# Tuning a nanobody against translation initiation factor IF-1

Translation initiation factor IF-1 is a small protein that helps the ribosome begin protein synthesis. The structures and effects described here all come from computation and have not been checked in the lab.

Target sequence: MAKRRKKRNKTKEHSGSEKEETLVLNGVVTECLPQTKFRVELETGQEIIAYNAGRLNKYRIKIILGDKVQVEMSLYDLTKGRIIRREK

Starting nanobody: QVQLQESGGGLVQPGGSLRLSCAASGFTFSDSIMYWVRQAPEKGLEWVSTIFPDGTRKYYKDSVKGRFTVSRDNAKNTLYLQMNSLKPEDAAQYYCATIAKRGGETRTYRGQGTQVTVSS

Predicted complex (target, then binder):
């Protein structure tokens, strides 16, 4: 009996309808901290603690002192952020 | 309780000017960093300007530098944004915002916003 392949058009609905408003800000890394955290001076004049996004870790993109970065911040907590991009 | 009320929006032609105000209450305004953010239709929220408590440390998004001036009057608990040389890309709902502690938790607060429309 031939092995039956079922092509399933499963549209898996993502529960990504949690739409937190976020703000993307430019910044410069001023300090590398333990546990893959970074101190970043934002264009807003604030200094915050940020961490790497999973995508950057997946592509082994390293963040070092002085790098220009984009930081995603939740409007519910503008004191912490997630580095989502390193500028060249 | 934190209250922020924006005003001064309206319809202007390109090159025109508007002055936005934000009346604040329910927190110590003179100790607070204040922000202007904006949101155009079908776009995410965009930071515009920041002013620190002393009124002299001011920061601007590059696209508005030289055209917008943020200021504050700590005696009147009022934040201002003077917008000159307005462009169609400046059209948005403008919000003032702050970060304050409530019940041991740090939160961002913003008002209901004021609409700025720029049309040729």
């Amino acid at each position: 009996m031939a092995k039956r392949r079922k092509k399933r058009n499963k549209t898996k609905e993502h529960s990504g309808s949690e739409k937190e408003e976020t703000l993307v800000l430019n910044g410069v890394v001023t300090e590398c901290l333990p546990q893959t955290k970074f101190r970043v001076e934002l264009e807003t004049g604030q200094e915050i603690i940020a961490y790497n996004a999973g995508r950057l870790n997946k592509y082994r993109i390293k963040i070092i002192l002085g790098d220009k970065v984009q930081v995603e911040m939740s409007l519910y907590d503008l004191t912490k952020g997630r580095i989502i991009r390193r500028e060249k | 309780q934190v209250q922020l009320q924006e005003s001064g929006g309206g319809l202007v032609q390109p090159g025109g000017s508007l002055r936005l105000s934000c009346a604040a209450s329910g927190f110590t305004f003179s100790d607070s960093i204040m922000y202007w953010v904006r949101q155009a239709p079908e776009k995410g929220l965009e930071w515009v300007s920041t002013i620190f408590p002393d009124g002299t440390r001011k920061y601007y998004k590059d696209s508005v530098k030289g055209r917008f001036t943020v200021s504050r009057d700590n005696a009147k608990n009022t934040l201002y944004l003077q917008m000159n040389s307005l462009k169609p890309e400046d059209a948005a709902q403008y919000y003032c915002a702050t970060i304050a502690k409530r019940g041991g938790e740090t939160r961002t607060y913003r008002g209901q916003g004021t609409q700025v429309t720029v049309s040729s």

Residues are numbered sequentially along each chain, not by an antibody scheme. The site spans strands and loops of IF-1, combining a mostly polar stretch, E43 to Q46, with the hydrophobic L23, L25, L75 and L78.

The nanobody's CDR1 and CDR2 loops face the polar stretch, while CDR3 meets target L75 and L78. From its framework, L45 and W47 cover target leucines, and R110 forms a salt bridge with target E21. Each candidate is built from the parent, meaning the best design so far.

## 1. Y35F/Y59W/T108F

Nanobody Y35 hydrogen-bonds to target Q46, Y59 rests against target T44 and G45, and T108 touches target L75 and L78, bonding to the L75 backbone. Changing all three is predicted to diminish binding. No reliable binding geometry emerges. Losing two hydrogen-bonding hydroxyls may matter, but the mutations cannot be judged separately.

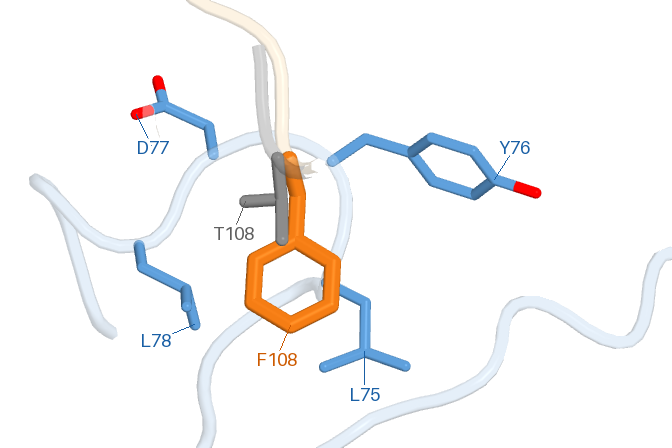
T108F overlaid on the parent's pose, with the old side chain gray, the new one orange, and target L75, Y76, D77 and L78 blue. Throughout, dashed lines are the polar contacts of just the one model drawn; only those that persist from model to model count as bonds in the text.

## 2. Y35K

In CDR1, Y35 both leans on target Q46 and hydrogen-bonds to it. With lysine there, predicted affinity decreases, and the nanobody's placement becomes uncertain. A flexible, charged chain is probably a poor substitute for a ring that holds its hydroxyl in position.

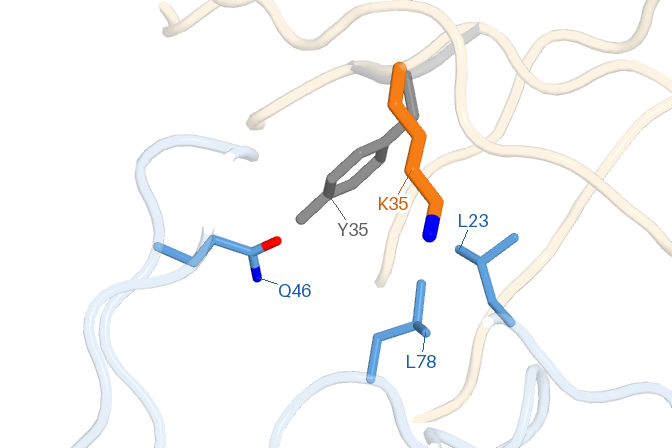
Y35K overlaid on the parent's pose, with target L23, Q46 and L78.

## 3. T106P

T106 in CDR3 only grazes target Y76 and T79. Proline leaves computed binding about level, so the parent stays. The nanobody adopts a different pose, with proline brushing target E47 and T79, contacts perhaps too light to offer an advantage.

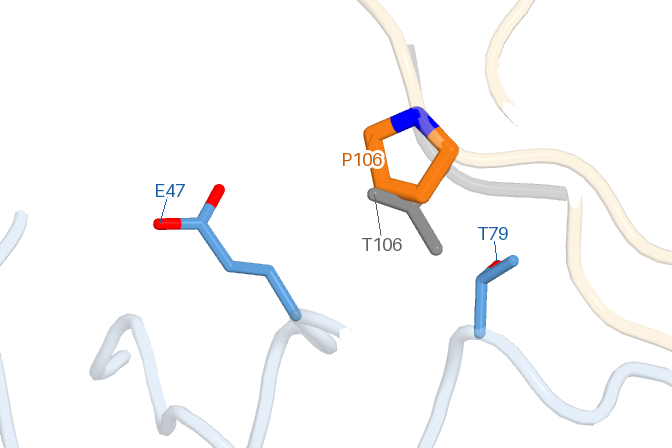
T106P near target E47 and T79, with the parent superimposed on the new pose.

## 4. T106N

The same threonine, at the fringe of target Y76 and T79, becomes asparagine. Predicted affinity is essentially unchanged, and the mutation is not kept. N106 settles against target T79, and nanobody T50 gains a hydrogen bond to the target T44 backbone. Such polar contacts may only repay the cost of shedding water.

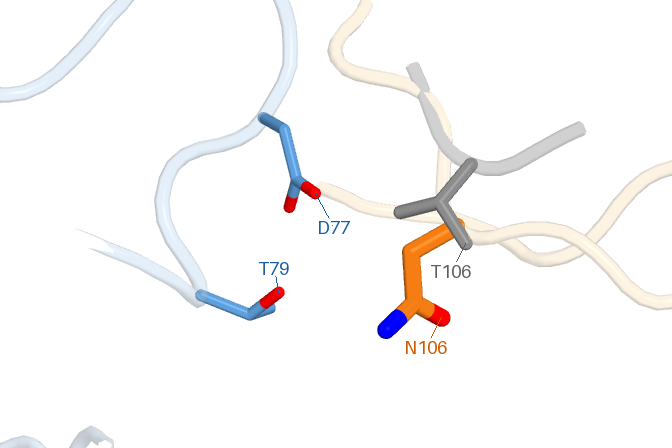
T106N beside target D77 and T79.

## 5. I99D

I99 in CDR3 lies against target L78. With aspartate in its place, computed binding holds roughly steady, and the parent is retained. D99 hardly reaches the leucine, suggesting that isoleucine's hydrophobic bulk is dispensable here.

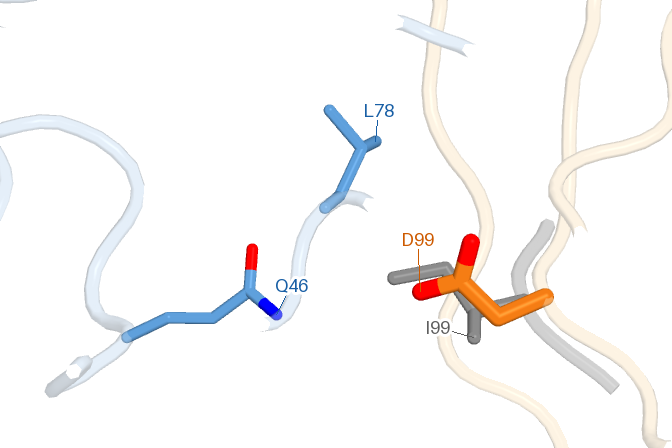
I99D with target Q46 and L78.

## 6. R57Y

R57 in CDR2 makes only glancing contact with target G45. Tyrosine is predicted to diminish binding, and the complex has no well-defined arrangement. So faint an original contact does little to explain the loss.

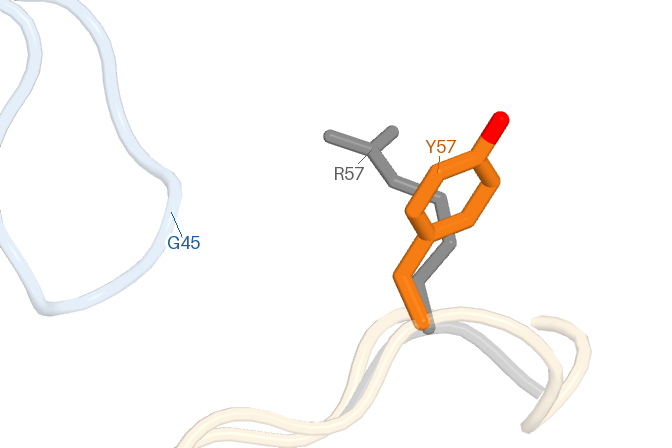
R57Y overlaid on the parent's pose, near target G45.

## 7. T50S/E105R/T106N

T50 in CDR2 sits against target T44. In CDR3, E105 has no lasting contact, and T106 skims target Y76 and T79. Together, the mutations are predicted to boost binding, and this candidate becomes the parent.

S50 hydrogen-bonds to the target T44 backbone, N106 meets target T79, and R105 finds no steady partner. T106N alone gave similar contacts without a gain, so the benefit probably involves T50S, E105R or the combination.

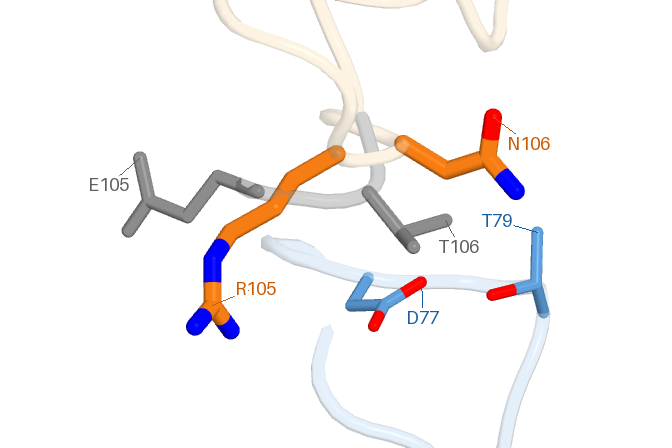
T106N and E105R with target D77 and T79.

## 8. I33E

I33 in CDR1 has no consistent contact with IF-1. When it becomes glutamate, computed binding goes down. E33 gains a hydrogen bond to target Q46, but nanobody F52 loses touch with target G45. That loss, or the cost of partly burying a charge, may outweigh the new bond.

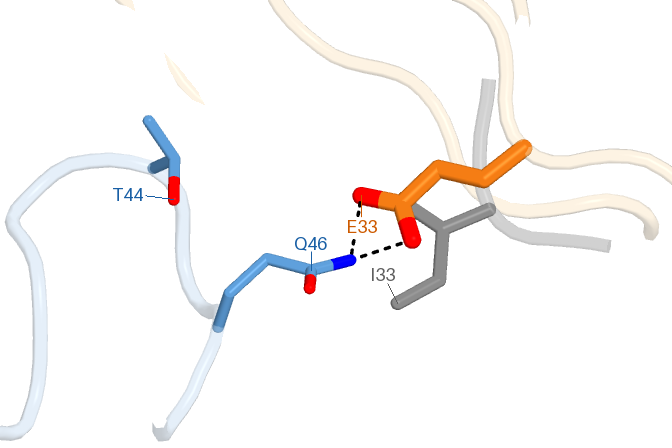
I33E beside target T44 and Q46.

## 9. Y59N/N106D/T108D

Nanobody Y59 covers target T44 and G45, and N106 touches target T79. In this parent, T108 contacts target L75, Y76 and L78 and hydrogen-bonds to the backbone of each. Predicted affinity decreases sharply with the three mutations, and no dependable pose is found. Removing a ring while placing two negative charges near target D77 and its hydrophobic neighbors is a plausible cause.

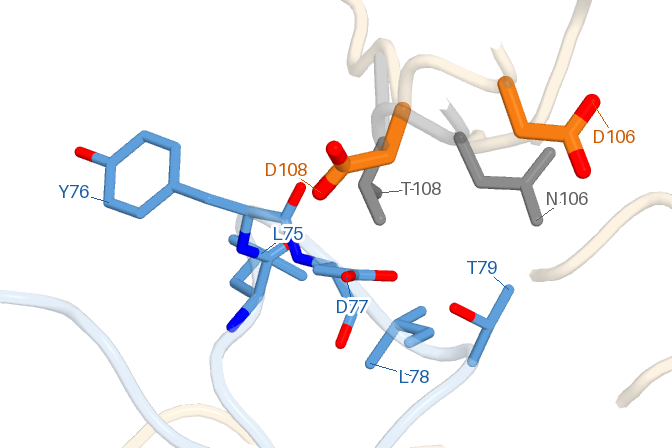
T108D and N106D overlaid on the parent's pose, with target L75 through T79.

## 10. F52T

The ring of F52 in CDR2 lies over target G45. Swapping it for threonine is predicted to diminish binding. T52 makes no stable contact. Glycine leaves its backbone open to a flat ring, and threonine is probably too short to reach it.

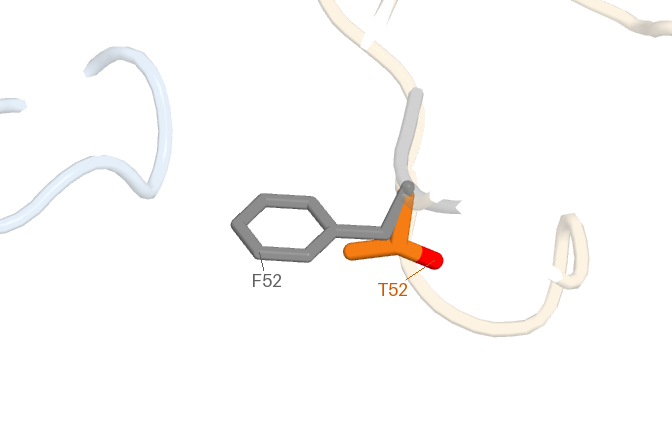
F52T with the parent superimposed on the new pose and no target residue near enough to draw.

## 11. Y59R

Y59, also in CDR2, presses against target T44 and G45. Computed binding goes down with arginine. R59 still touches both residues, which suggests that the shape and rigidity of the contacting side chain matter.

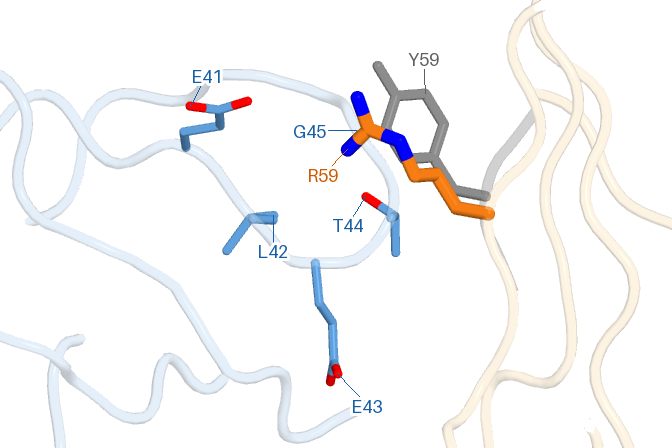
Y59R alongside target E41 through G45.

## 12. S50L

Nanobody S50 hydrogen-bonds to the backbone of target T44. With leucine here, predicted affinity decreases steeply. The pose changes, leaving L50 in faint contact with target L23 and L78. Leucine's side chain cannot make the bond and is probably too bulky for a space that accepts serine or threonine.

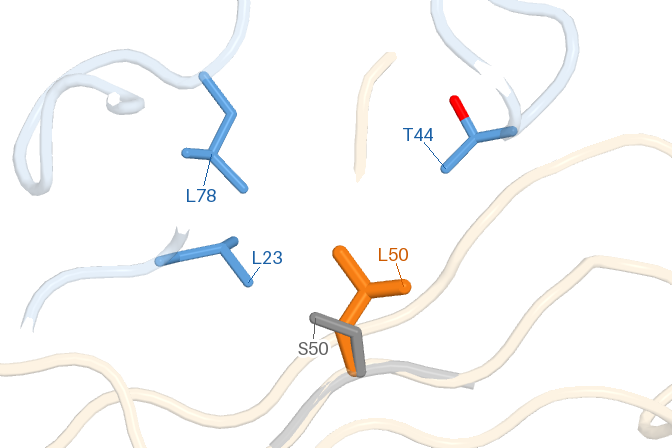
S50L with target L23, T44 and L78, the parent superimposed on the new pose.

## 13. R57Y

In the current parent, R57 has no persistent contact with the target. Tyrosine is predicted to diminish binding greatly. Y57 has no steady partner either, so the contacts leave this result unexplained.

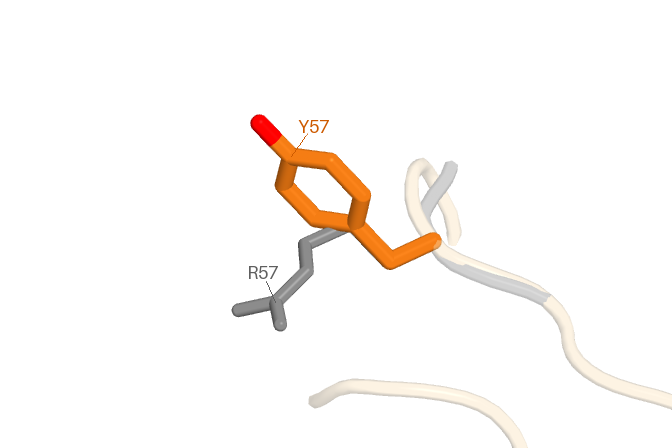
R57Y with the parent superimposed on the new pose and no target residue within drawing range.

## 14. Y59Q

Glutamine replaces the nanobody tyrosine that spans target T44 and G45. Predicted affinity decreases. Like arginine, glutamine keeps both contacts, strengthening the inference that tyrosine's ring fits this surface better than a flexible polar chain.

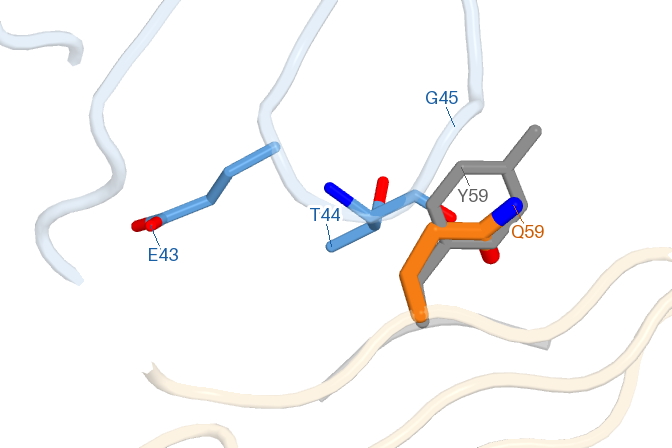
Y59Q beside target E43, T44 and G45.

## 15. F52S/Y59Q/N106H

Nanobody F52 and Y59 share target G45, with Y59 also reaching target T44, while N106 rests on target T79. Computed binding goes down substantially, and the nanobody cannot be placed with confidence. Replacing either ring alone was already unfavorable, so losing both likely contributes. The role of N106H is unresolved.

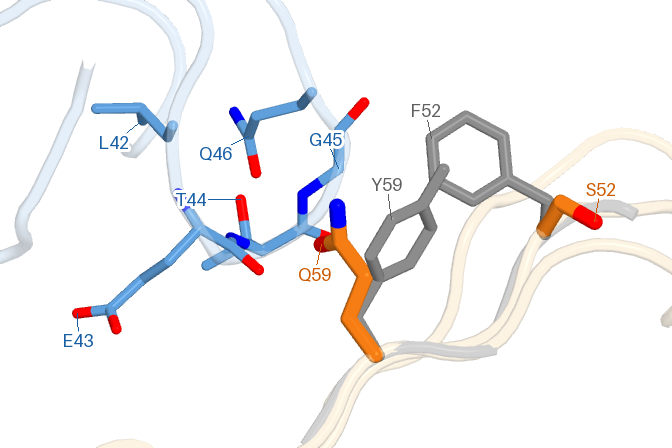
Y59Q and F52S overlaid on the parent's pose, with target L42 through Q46.

## 16. T108L

T108 in CDR3 nestles among target L75, Y76 and L78. Its hydroxyl bonds to the backbones of both leucines, and its own backbone pairs with that of Y76. Leucine is predicted to boost binding, and the mutation joins the parent.

L108 lies against both target leucines and makes a backbone hydrogen bond with L75. Nanobody N106 now touches target L78 and pairs with its backbone, while R105 reaches target D77. A better hydrophobic match and the adjusted loop contacts probably more than cover the lost hydroxyl.

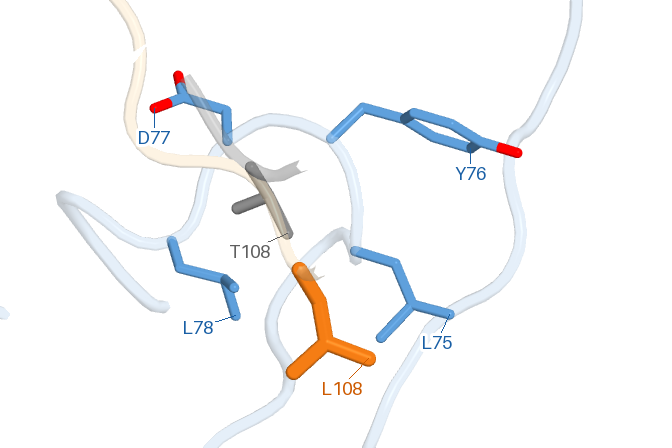
T108L among target L75, Y76, D77 and L78.

## 17. I99T

Nanobody I99, resting on target L78, becomes threonine. Predicted affinity increases, and the mutation is carried forward.

T99 keeps the leucine contact that aspartate largely gave up in an earlier parent. Elsewhere, nanobody W47 gains contact with target L23 and R57 hydrogen-bonds to the target G45 backbone, though N106 no longer nestles against target L78. The smaller branched side chain may let the whole interface seat better.

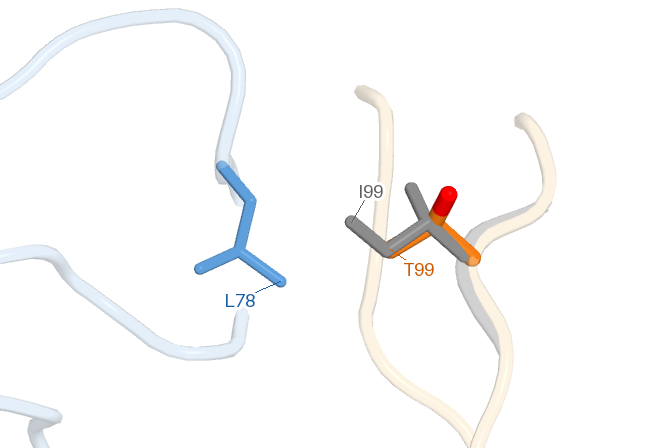
I99T beside target L78, with the parent superimposed on the new pose.

## The resulting design

Candidate 17 is the best overall, carrying T50S/I99T/E105R/T106N/T108L. Its predicted binding is far better than that of the starting nanobody, and its interface is modelled with confidence.

Final sequence: QVQLQESGGGLVQPGGSLRLSCAASGFTFSDSIMYWVRQAPEKGLEWVSSIFPDGTRKYYKDSVKGRFTVSRDNAKNTLYLQMNSLKPEDAAQYYCATTAKRGGRNRLYRGQGTQVTVSS

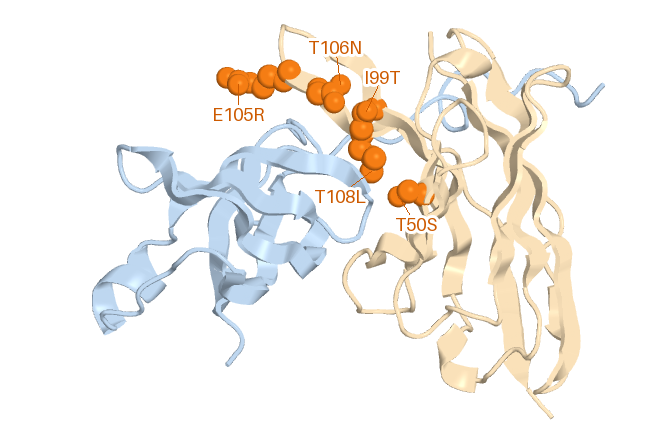
The whole final complex, with IF-1 pale blue, the nanobody pale orange, and side chains that differ from the start as orange spheres.

## What IF-1 wants from a binder

Along target T44 to Q46, the predictions favor aromatic rings around a small polar residue. Nanobody Y35 bonds to target Q46, F52 and Y59 cover target G45, and S50 and R57 hydrogen-bond to the target backbone.

At target L75 to T79, they favor hydrophobic contact combined with backbone pairing, supplied by nanobody L108 and N106, with a compact threonine at position 99. Framework L45 and W47 cover the adjoining leucine patch. Nanobody R105 and R110 form salt bridges with target D77 and E21, respectively. These four residues were not tested individually.

The predictions argue against replacing the CDR2 rings with small or flexible polar chains, and against lysine at nanobody position 35, glutamate at 33, leucine at 50 or tyrosine at 57. Acidic residues at 106 and 108 are also suspect, although they were tried only in combination.